Engineer: The target is a bacterial valyl-tRNA synthetase tRNA-binding arm domain-containing protein: MPTGSPKQKVEELLGRRDAIKGEIKRAQAEYEKFSAQNLSVEVREAKADIARLQQRLQQIETALAKLKKYW

The starting nanobody, numbered sequentially, is: QVQLVESGGGLVQAGGSLRLSCAASGNISRLYEMGWYRQTPGSQRELVATIFMRRGPPAGNTNYVDSVKGRFTISGDNAKNTVYLQMSSLKPEDTAVYYCNLIQLPGPGSPDEEYWGQGTQVTVSS

Computed backbone of the complex, before any changes:
Amino acid sequence: MPTGSPKQKVEELLGRRDAIKGEIKRAQAEYEKFSAQNLSVEVREAKADIARLQQRLQQIETALAKLKKYW
Amino acid sequence: QVQLVESGGGLVQAGGSLRLSCAASGNISRLYEMGWYRQTPGSQRELVATIFMRRGPPAGNTNYVDSVKGRFTISGDNAKNTVYLQMSSLKPEDTAVYYCNLIQLPGPGSPDEEYWGQGTQVTVSS
Repeated sequence: MPTGSPKQKVEELLGRRDAIKGEIKRAQAEYEKFSAQNLSVEVREAKADIARLQQRLQQIETALAKLKKYW
Repeated sequence: QVQLVESGGGLVQAGGSLRLSCAASGNISRLYEMGWYRQTPGSQRELVATIFMRRGPPAGNTNYVDSVKGRFTISGDNAKNTVYLQMSSLKPEDTAVYYCNLIQLPGPGSPDEEYWGQGTQVTVSS
């Protein structure tokens, strides 16, 4: 069963997309900072976080694409 | 492996305020998302607010449904794996069971893991 109206789902997903883009920007900034400091463990962790967030962003983008007629 | 305990619900007059808390315990990843949903009988759960959780400050990015913007504030205490929902200017239509939610982001090749609390009743009388 679908949850809520399609327009409500689009509103939710657009908000989630904005939040996750902000998290990616923070993780990218951390990656640059730790790279400049030669902190190899922190660099690997930041890179892994970016990959996790990009995967979730792609899931959100895919769901939004399926709902495009309701934007 | 993750347990969520909500608290802070109750009965309040319209225009009043409540603060919900949800503490997470167990095997929690370094990056995760917590949030609140709400549900009335006969309806599906509706998103209220989310926040990204990470070790250390500052608090992560937030998201709110339009109907609560300006009235509800989600915040996190990352050291305690705890999220709060400050609800203000409450209306009778905010009456619902509020559920805490946690989504772990284990990384590429692994599915996200989603956990729910048992719910806490919020009743706003007119």

Analyst: All structures and binding effects here are predictions, not measurements, and may be mistaken.

Engineer: What happens with binder mutations Arg30 to Tyr, Phe52 to Ala and Ala59 to Thr?

Analyst: In CDR1, Arg30 forms salt bridges with target Glu45 and Asp49. In CDR2, Phe52 covers target Ala19, Ile20, Glu23 and Leu53, and Ala59's backbone hydrogen-bonds to target Arg26. Predicted binding is much weaker. Thr59 keeps that bond, but Tyr30 loses the bridges and Ala52 reaches only Glu23. Lost hydrophobic contact may contribute, though no mutation is isolated.

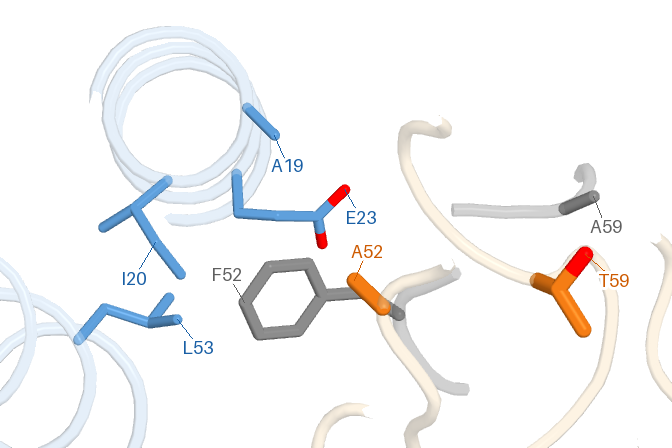
Phe52 to Ala and Ala59 to Thr (old gray, new orange), with target Ala19, Ile20, Glu23 and Leu53 (blue). These views use one predicted model apiece and draw its polar contacts as dashes; the text goes by what most predictions agree on, which may be fewer bonds.

Engineer: What about Pro106 to Arg with Pro108 to Ile, in CDR3?

Analyst: These prolines graze target Arg52 and Gln55, respectively. The pair is predicted to be neutral. Ile108 gains a backbone hydrogen bond to Gln55, perhaps offset by binder Arg54 losing its bridge to target Glu23.

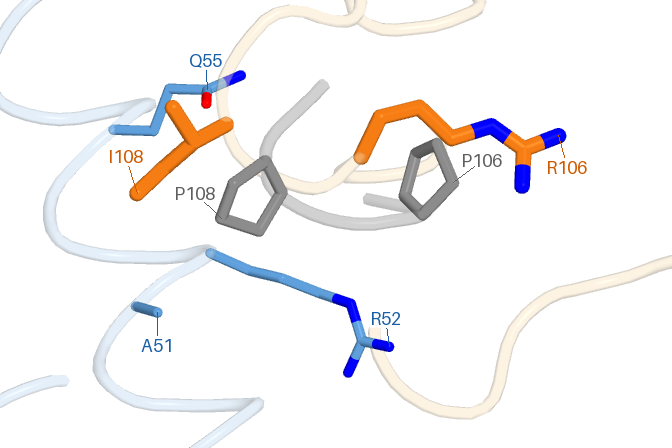
Pro106 to Arg and Pro108 to Ile, with target Ala51, Arg52 and Gln55.

Engineer: And Ser110 to Tyr?

Analyst: This CDR3 serine just brushes target Gln55. The mutant ranks about level, plausibly because the tyrosine finds no lasting contact.

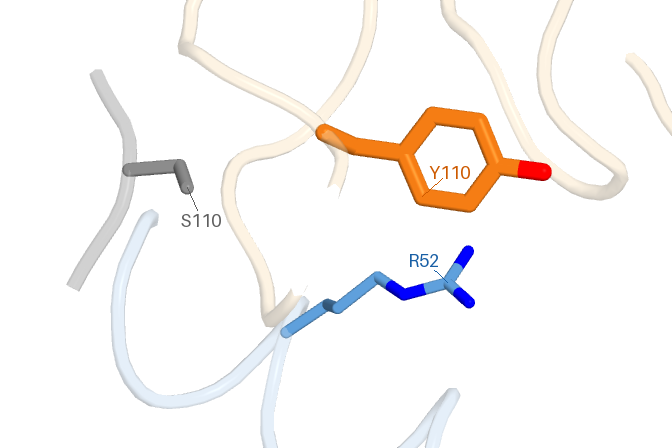
Ser110 to Tyr near target Arg52, with the old binder overlaid on the new pose.

Engineer: How do Arg30 to Glu and Leu31 to Phe fare?

Analyst: Arg30 pairs with target Glu45 and Asp49, while Leu31 rests against target Asp49 and Leu53. This is a poorer predicted binder. Phe31 meets target Arg52 and Leu53, but the new glutamate has no stable partner, and binder Glu33 loses its bridge to target Arg56. The target's acids may repel the added charge, though the bulkier ring could also matter.

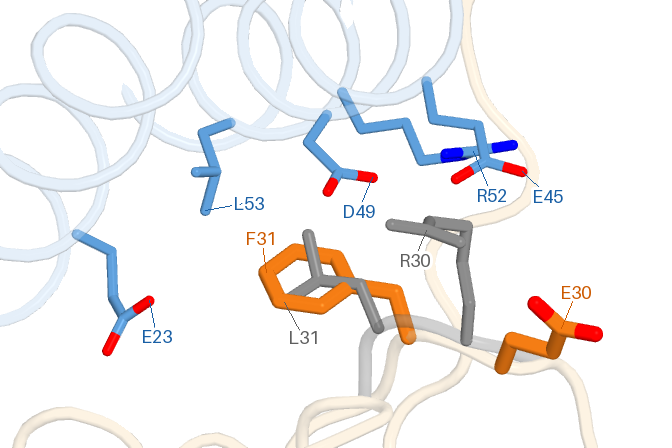
Arg30 to Glu and Leu31 to Phe, with target Glu45, Asp49, Arg52 and Leu53.

Engineer: What does Gly107 to Ser do?

Analyst: This CDR3 glycine skims target Arg52 and Gln55. Predicted binding is essentially unchanged. Serine only brushes Arg52, so it probably adds little.

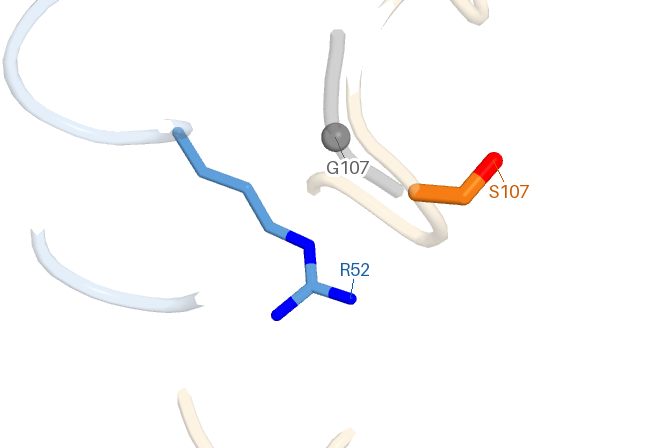
Gly107 to Ser beside target Arg52.

Engineer: And Leu105 to Phe?

Analyst: Leu105, in CDR3, lies against target Arg52 and Arg56, with a backbone hydrogen bond to Arg52. The mutation is predicted to be neutral. The ring contacts target Leu53 and Arg56 instead, apparently an even trade.

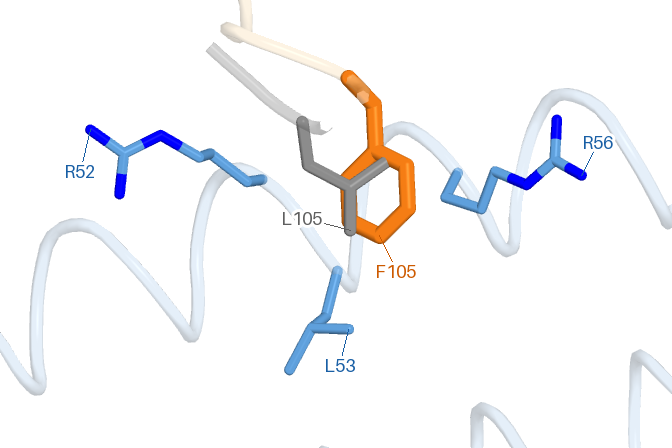
Leu105 to Phe, with target Arg52, Leu53 and Arg56.

Engineer: What about Leu31 to Ala, Glu33 to Arg and Asp112 to Trp?

Analyst: Leu31 touches target Asp49 and Leu53. Glu33 in CDR1 bridges target Arg16 and Arg56, and Asp112 in CDR3 also bridges Arg56. By the model, the mutant is far less likely to bind. It has no reliable placement, so new contacts are unknown. Removing acids and facing arginines with another arginine is plausibly costly.

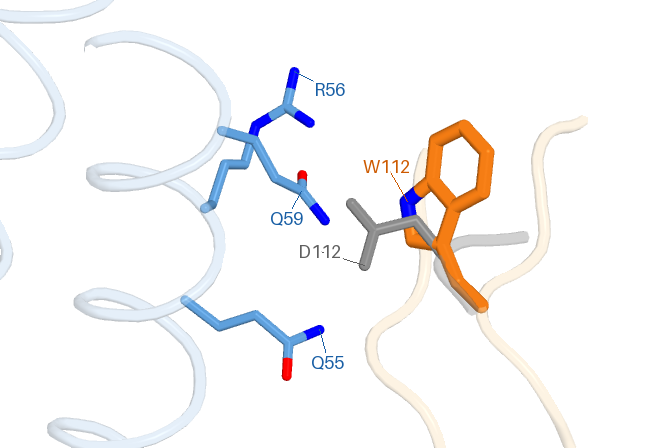
Asp112 to Trp overlaid on the earlier pose, with target Gln55, Arg56 and Gln59.

Engineer: How about Pro58 to Ser?

Analyst: This CDR2 proline leans on target Arg26 and hydrogen-bonds to it through the backbone. The ranking hardly moves. Serine only grazes Arg26, suggesting those contacts are dispensable.

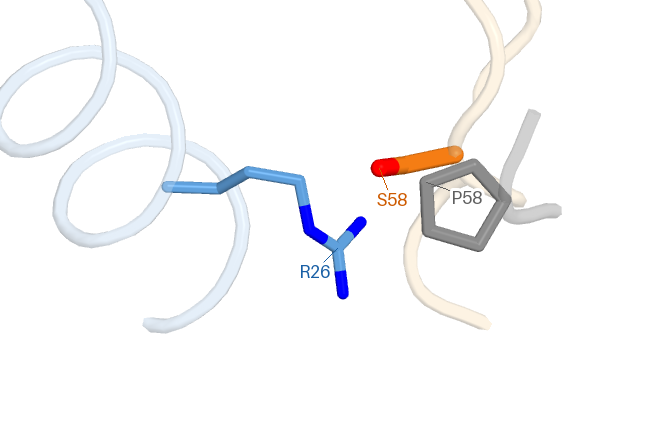
Pro58 to Ser beside target Arg26.

Engineer: And Pro106 to Glu with Gly109 to Asn?

Analyst: The originals lightly touch target Arg52 and Gln55, respectively. Predicted binding is similar. Glu106 forms no salt bridge and Asn109 has no persistent contact, which suggests peripheral side chains.

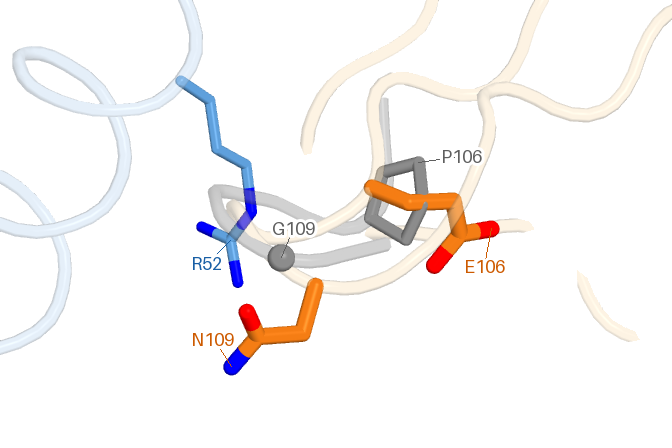
Pro106 to Glu and Gly109 to Asn, with target Arg52.

Engineer: What of Arg30 to Ser with Ile103 to Val?

Analyst: Arg30 bridges target Glu45 and Asp49, and Ile103 in CDR3 skims target Arg56. The pair is predicted to be neutral. Ser30 merely brushes Asp49, and Val103 still skims Arg56. Those bridges therefore seem expendable, although new contacts from binder Leu47 and Asn63 to target Arg16 may compensate.

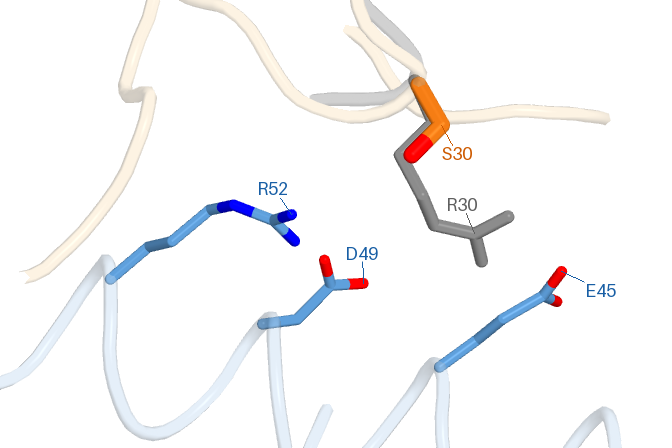
Arg30 to Ser, with target Glu45, Asp49 and Arg52.

Engineer: What happens with Pro57 to Arg, Gly107 to Ser and Ser110 to Tyr?

Analyst: Pro57, in CDR2, has no stable target contact, and the other two have only glancing ones. The mutant ranks higher and replaces the starting sequence as the working design. Arg57 bridges target Glu30 and Glu45 and lies against target Phe34. Ser107 meets target Arg52, while Tyr110 stays free. Those two were each neutral alone, so arginine reaching the acids is the likeliest cause.

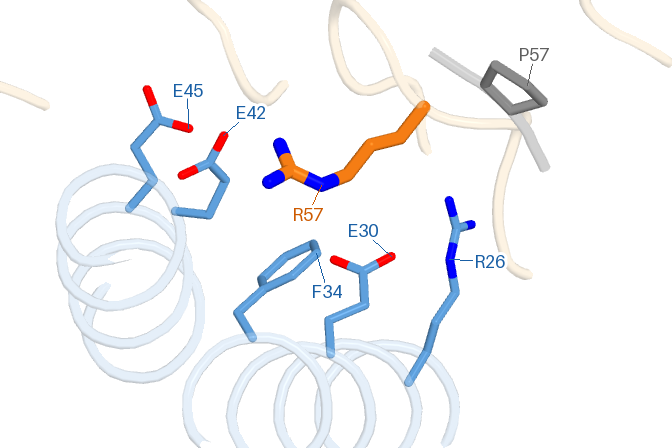
Pro57 to Arg near target Glu30, Phe34 and Glu45, with the old binder overlaid on the new pose.

Engineer: From there, how about Glu33 to Lys and Asp112 to Ser?

Analyst: Glu33 now bridges target Arg16, while Asp112 only grazes target Arg56 and Gln59. The pair is predicted to be strongly deleterious, with no dependable bound arrangement. Reversing the charge beside Arg16 is the likelier culprit.

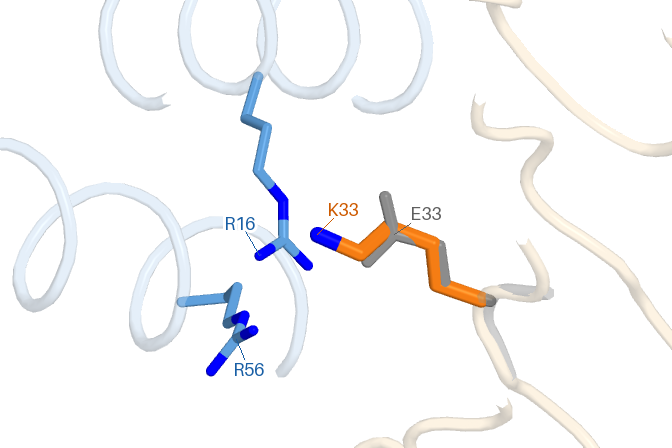
Glu33 to Lys overlaid on the earlier pose, with target Arg16 and Arg56.

Engineer: And Arg30 to Asn with Pro106 to Leu?

Analyst: Arg30 touches target Glu45 and bridges Asp49, but sits near the target's like-charged Arg52, to which Pro106's backbone hydrogen-bonds. The mutant ranks about the same. Asn30 disengages and Leu106 loses the bond, perhaps balanced by reduced repulsion.

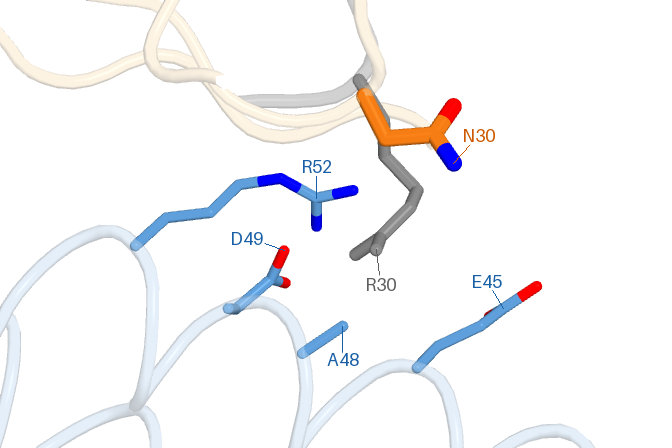
Arg30 to Asn, with target Glu45, Asp49 and Arg52.

Engineer: What does Phe52 to Ile do?

Analyst: The ring covers target Ala19, Ile20, Glu23 and Leu53. Predicted binding is stronger, and Ile52 joins the working design. It keeps all but Leu53, while binder Leu31, Arg54 and Leu105 gain contact with target Arg52, Asp49 and Arg56, respectively. Isoleucine may let neighbors settle while still covering a patch too broad for alanine.

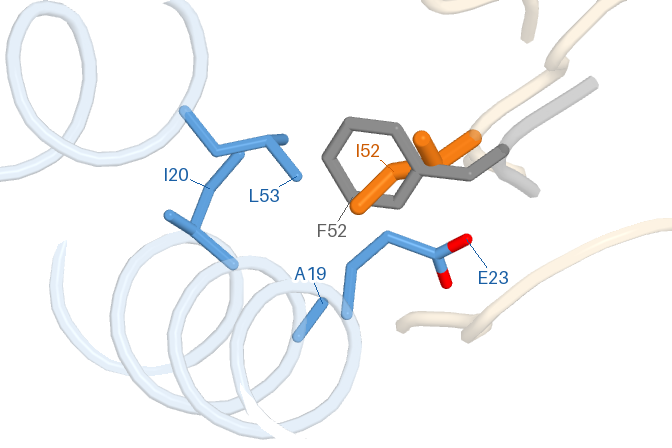
Phe52 to Ile, with target Ala19, Ile20, Glu23 and Leu53.

Engineer: How do Gln104 to Asp and Pro108 to Leu fare?

Analyst: In CDR3, Gln104 has no lasting target contact, and Pro108 brushes target Gln55. This is a better predicted binder, so both enter the working design. Leu108 nestles against target Ala51 and Gln55, which may bury more surface. Asp104 has no direct partner but might complement the target's arginines at a distance. Their contributions cannot be separated.

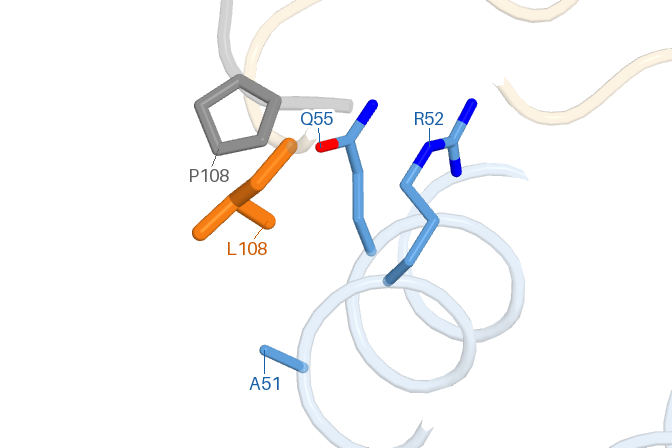
Pro108 to Leu, with target Ala51, Arg52 and Gln55.

Engineer: What about Arg54 to Tyr, Leu105 to Phe and Glu114 to Asp?

Analyst: Arg54, in CDR2, bridges target Glu23, Glu30 and Asp49. Leu105 contacts target Arg52 and Arg56, and Glu114 grazes target Met1. The mutant ranks far lower. Tyr54 hydrogen-bonds to Glu23 but cannot form salt bridges, Phe105 keeps leucine's partners, and Asp114 skims target Pro2. Since Phe105 was neutral earlier, the missing positive charge is the main suspect.

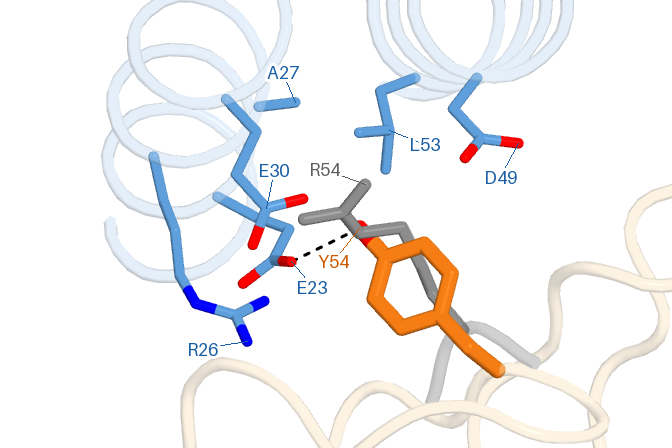
Arg54 to Tyr, with target Glu23, Arg26, Glu30 and Asp49.

Engineer: And Pro58 to Trp, Leu105 to Glu and Gly109 to Asn?

Analyst: The Pro58 and Gly109 backbones hydrogen-bond to target Arg26 and Gln55, respectively, and Leu105 spans target Arg52 and Arg56. Predicted binding is weaker. Trp58 keeps its bond, Asn109 loses contact, and Glu105 bridges Arg52 but leaves Arg56. The new bridge may not repay the lost nonpolar contact, or the loop may now need glycine's flexibility.

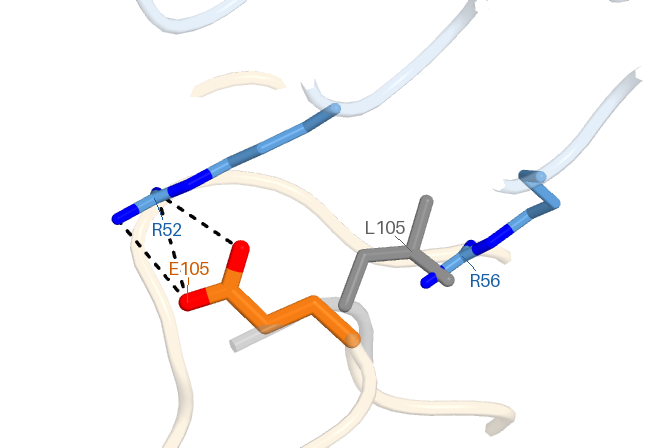
Leu105 to Glu, with target Arg52 and Arg56.

Engineer: How about Glu33 to Gln, Ile103 to Asn and Leu105 to Val?

Analyst: Glu33 bridges target Arg16 and Arg56, Ile103 rests on Arg56, and Leu105 on target Arg52 and Arg56. This is a much poorer predicted binder. Gln33 only brushes Arg16, Asn103 disengages, and Val105 retains just Arg56. Losing both charge and hydrophobic cover around these arginines probably explains it.

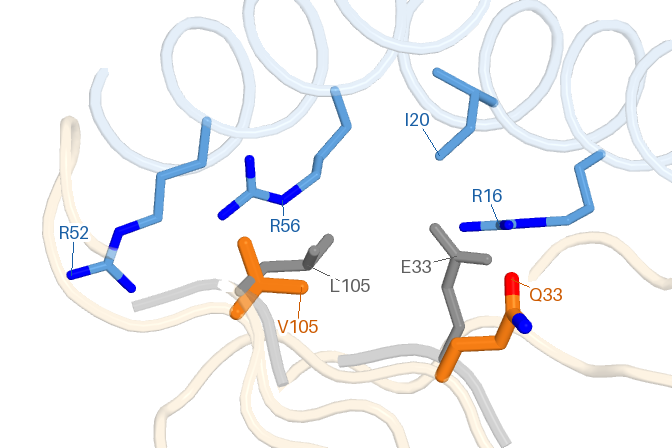
Glu33 to Gln and Leu105 to Val, with target Arg16, Ile20, Arg52 and Arg56.

Engineer: Which design ranks highest overall?

Analyst: The working design carrying Arg57, Ser107, Tyr110, Ile52, Asp104 and Leu108 ranks far above the start, with a confidently predicted interface: QVQLVESGGGLVQAGGSLRLSCAASGNISRLYEMGWYRQTPGSQRELVATIIMRRGRPAGNTNYVDSVKGRFTISGDNAKNTVYLQMSSLKPEDTAVYYCNLIDLPSLGYPDEEYWGQGTQVTVSS

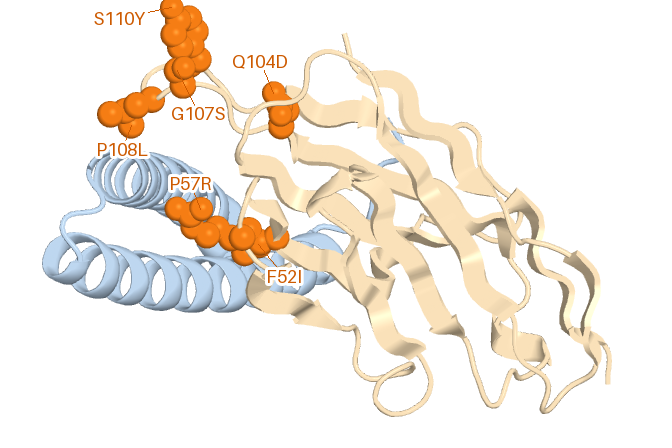
The final complex, with the target pale blue, the binder pale orange and changed side chains as orange spheres.

Engineer: What does this target want from a binder?

Analyst: The predictions favor matching the charges along its helices. Binder Arg54 and Arg57 serve target Glu23, Glu30, Glu45 and Asp49, while binder Glu33 and Asp112 face target Arg16, Arg52 and Arg56.

They also favor medium-sized hydrophobic side chains: Ile52 over target Ala19 and Ile20, Ile103 and Leu105 along the target's arginine stems, and Leu108 against target Ala51 and Gln55. The nanobody framework contributes too, with Tyr37 hydrogen-bonding to target Glu12 and Arg16.

Binder positions 30, 58 and 106 tolerate some substitutions. Judging from combined mutations, the predictions argue against removing the acid at 33 or the arginine at 54, shrinking 52 to alanine, or placing an acid at 30 or 105.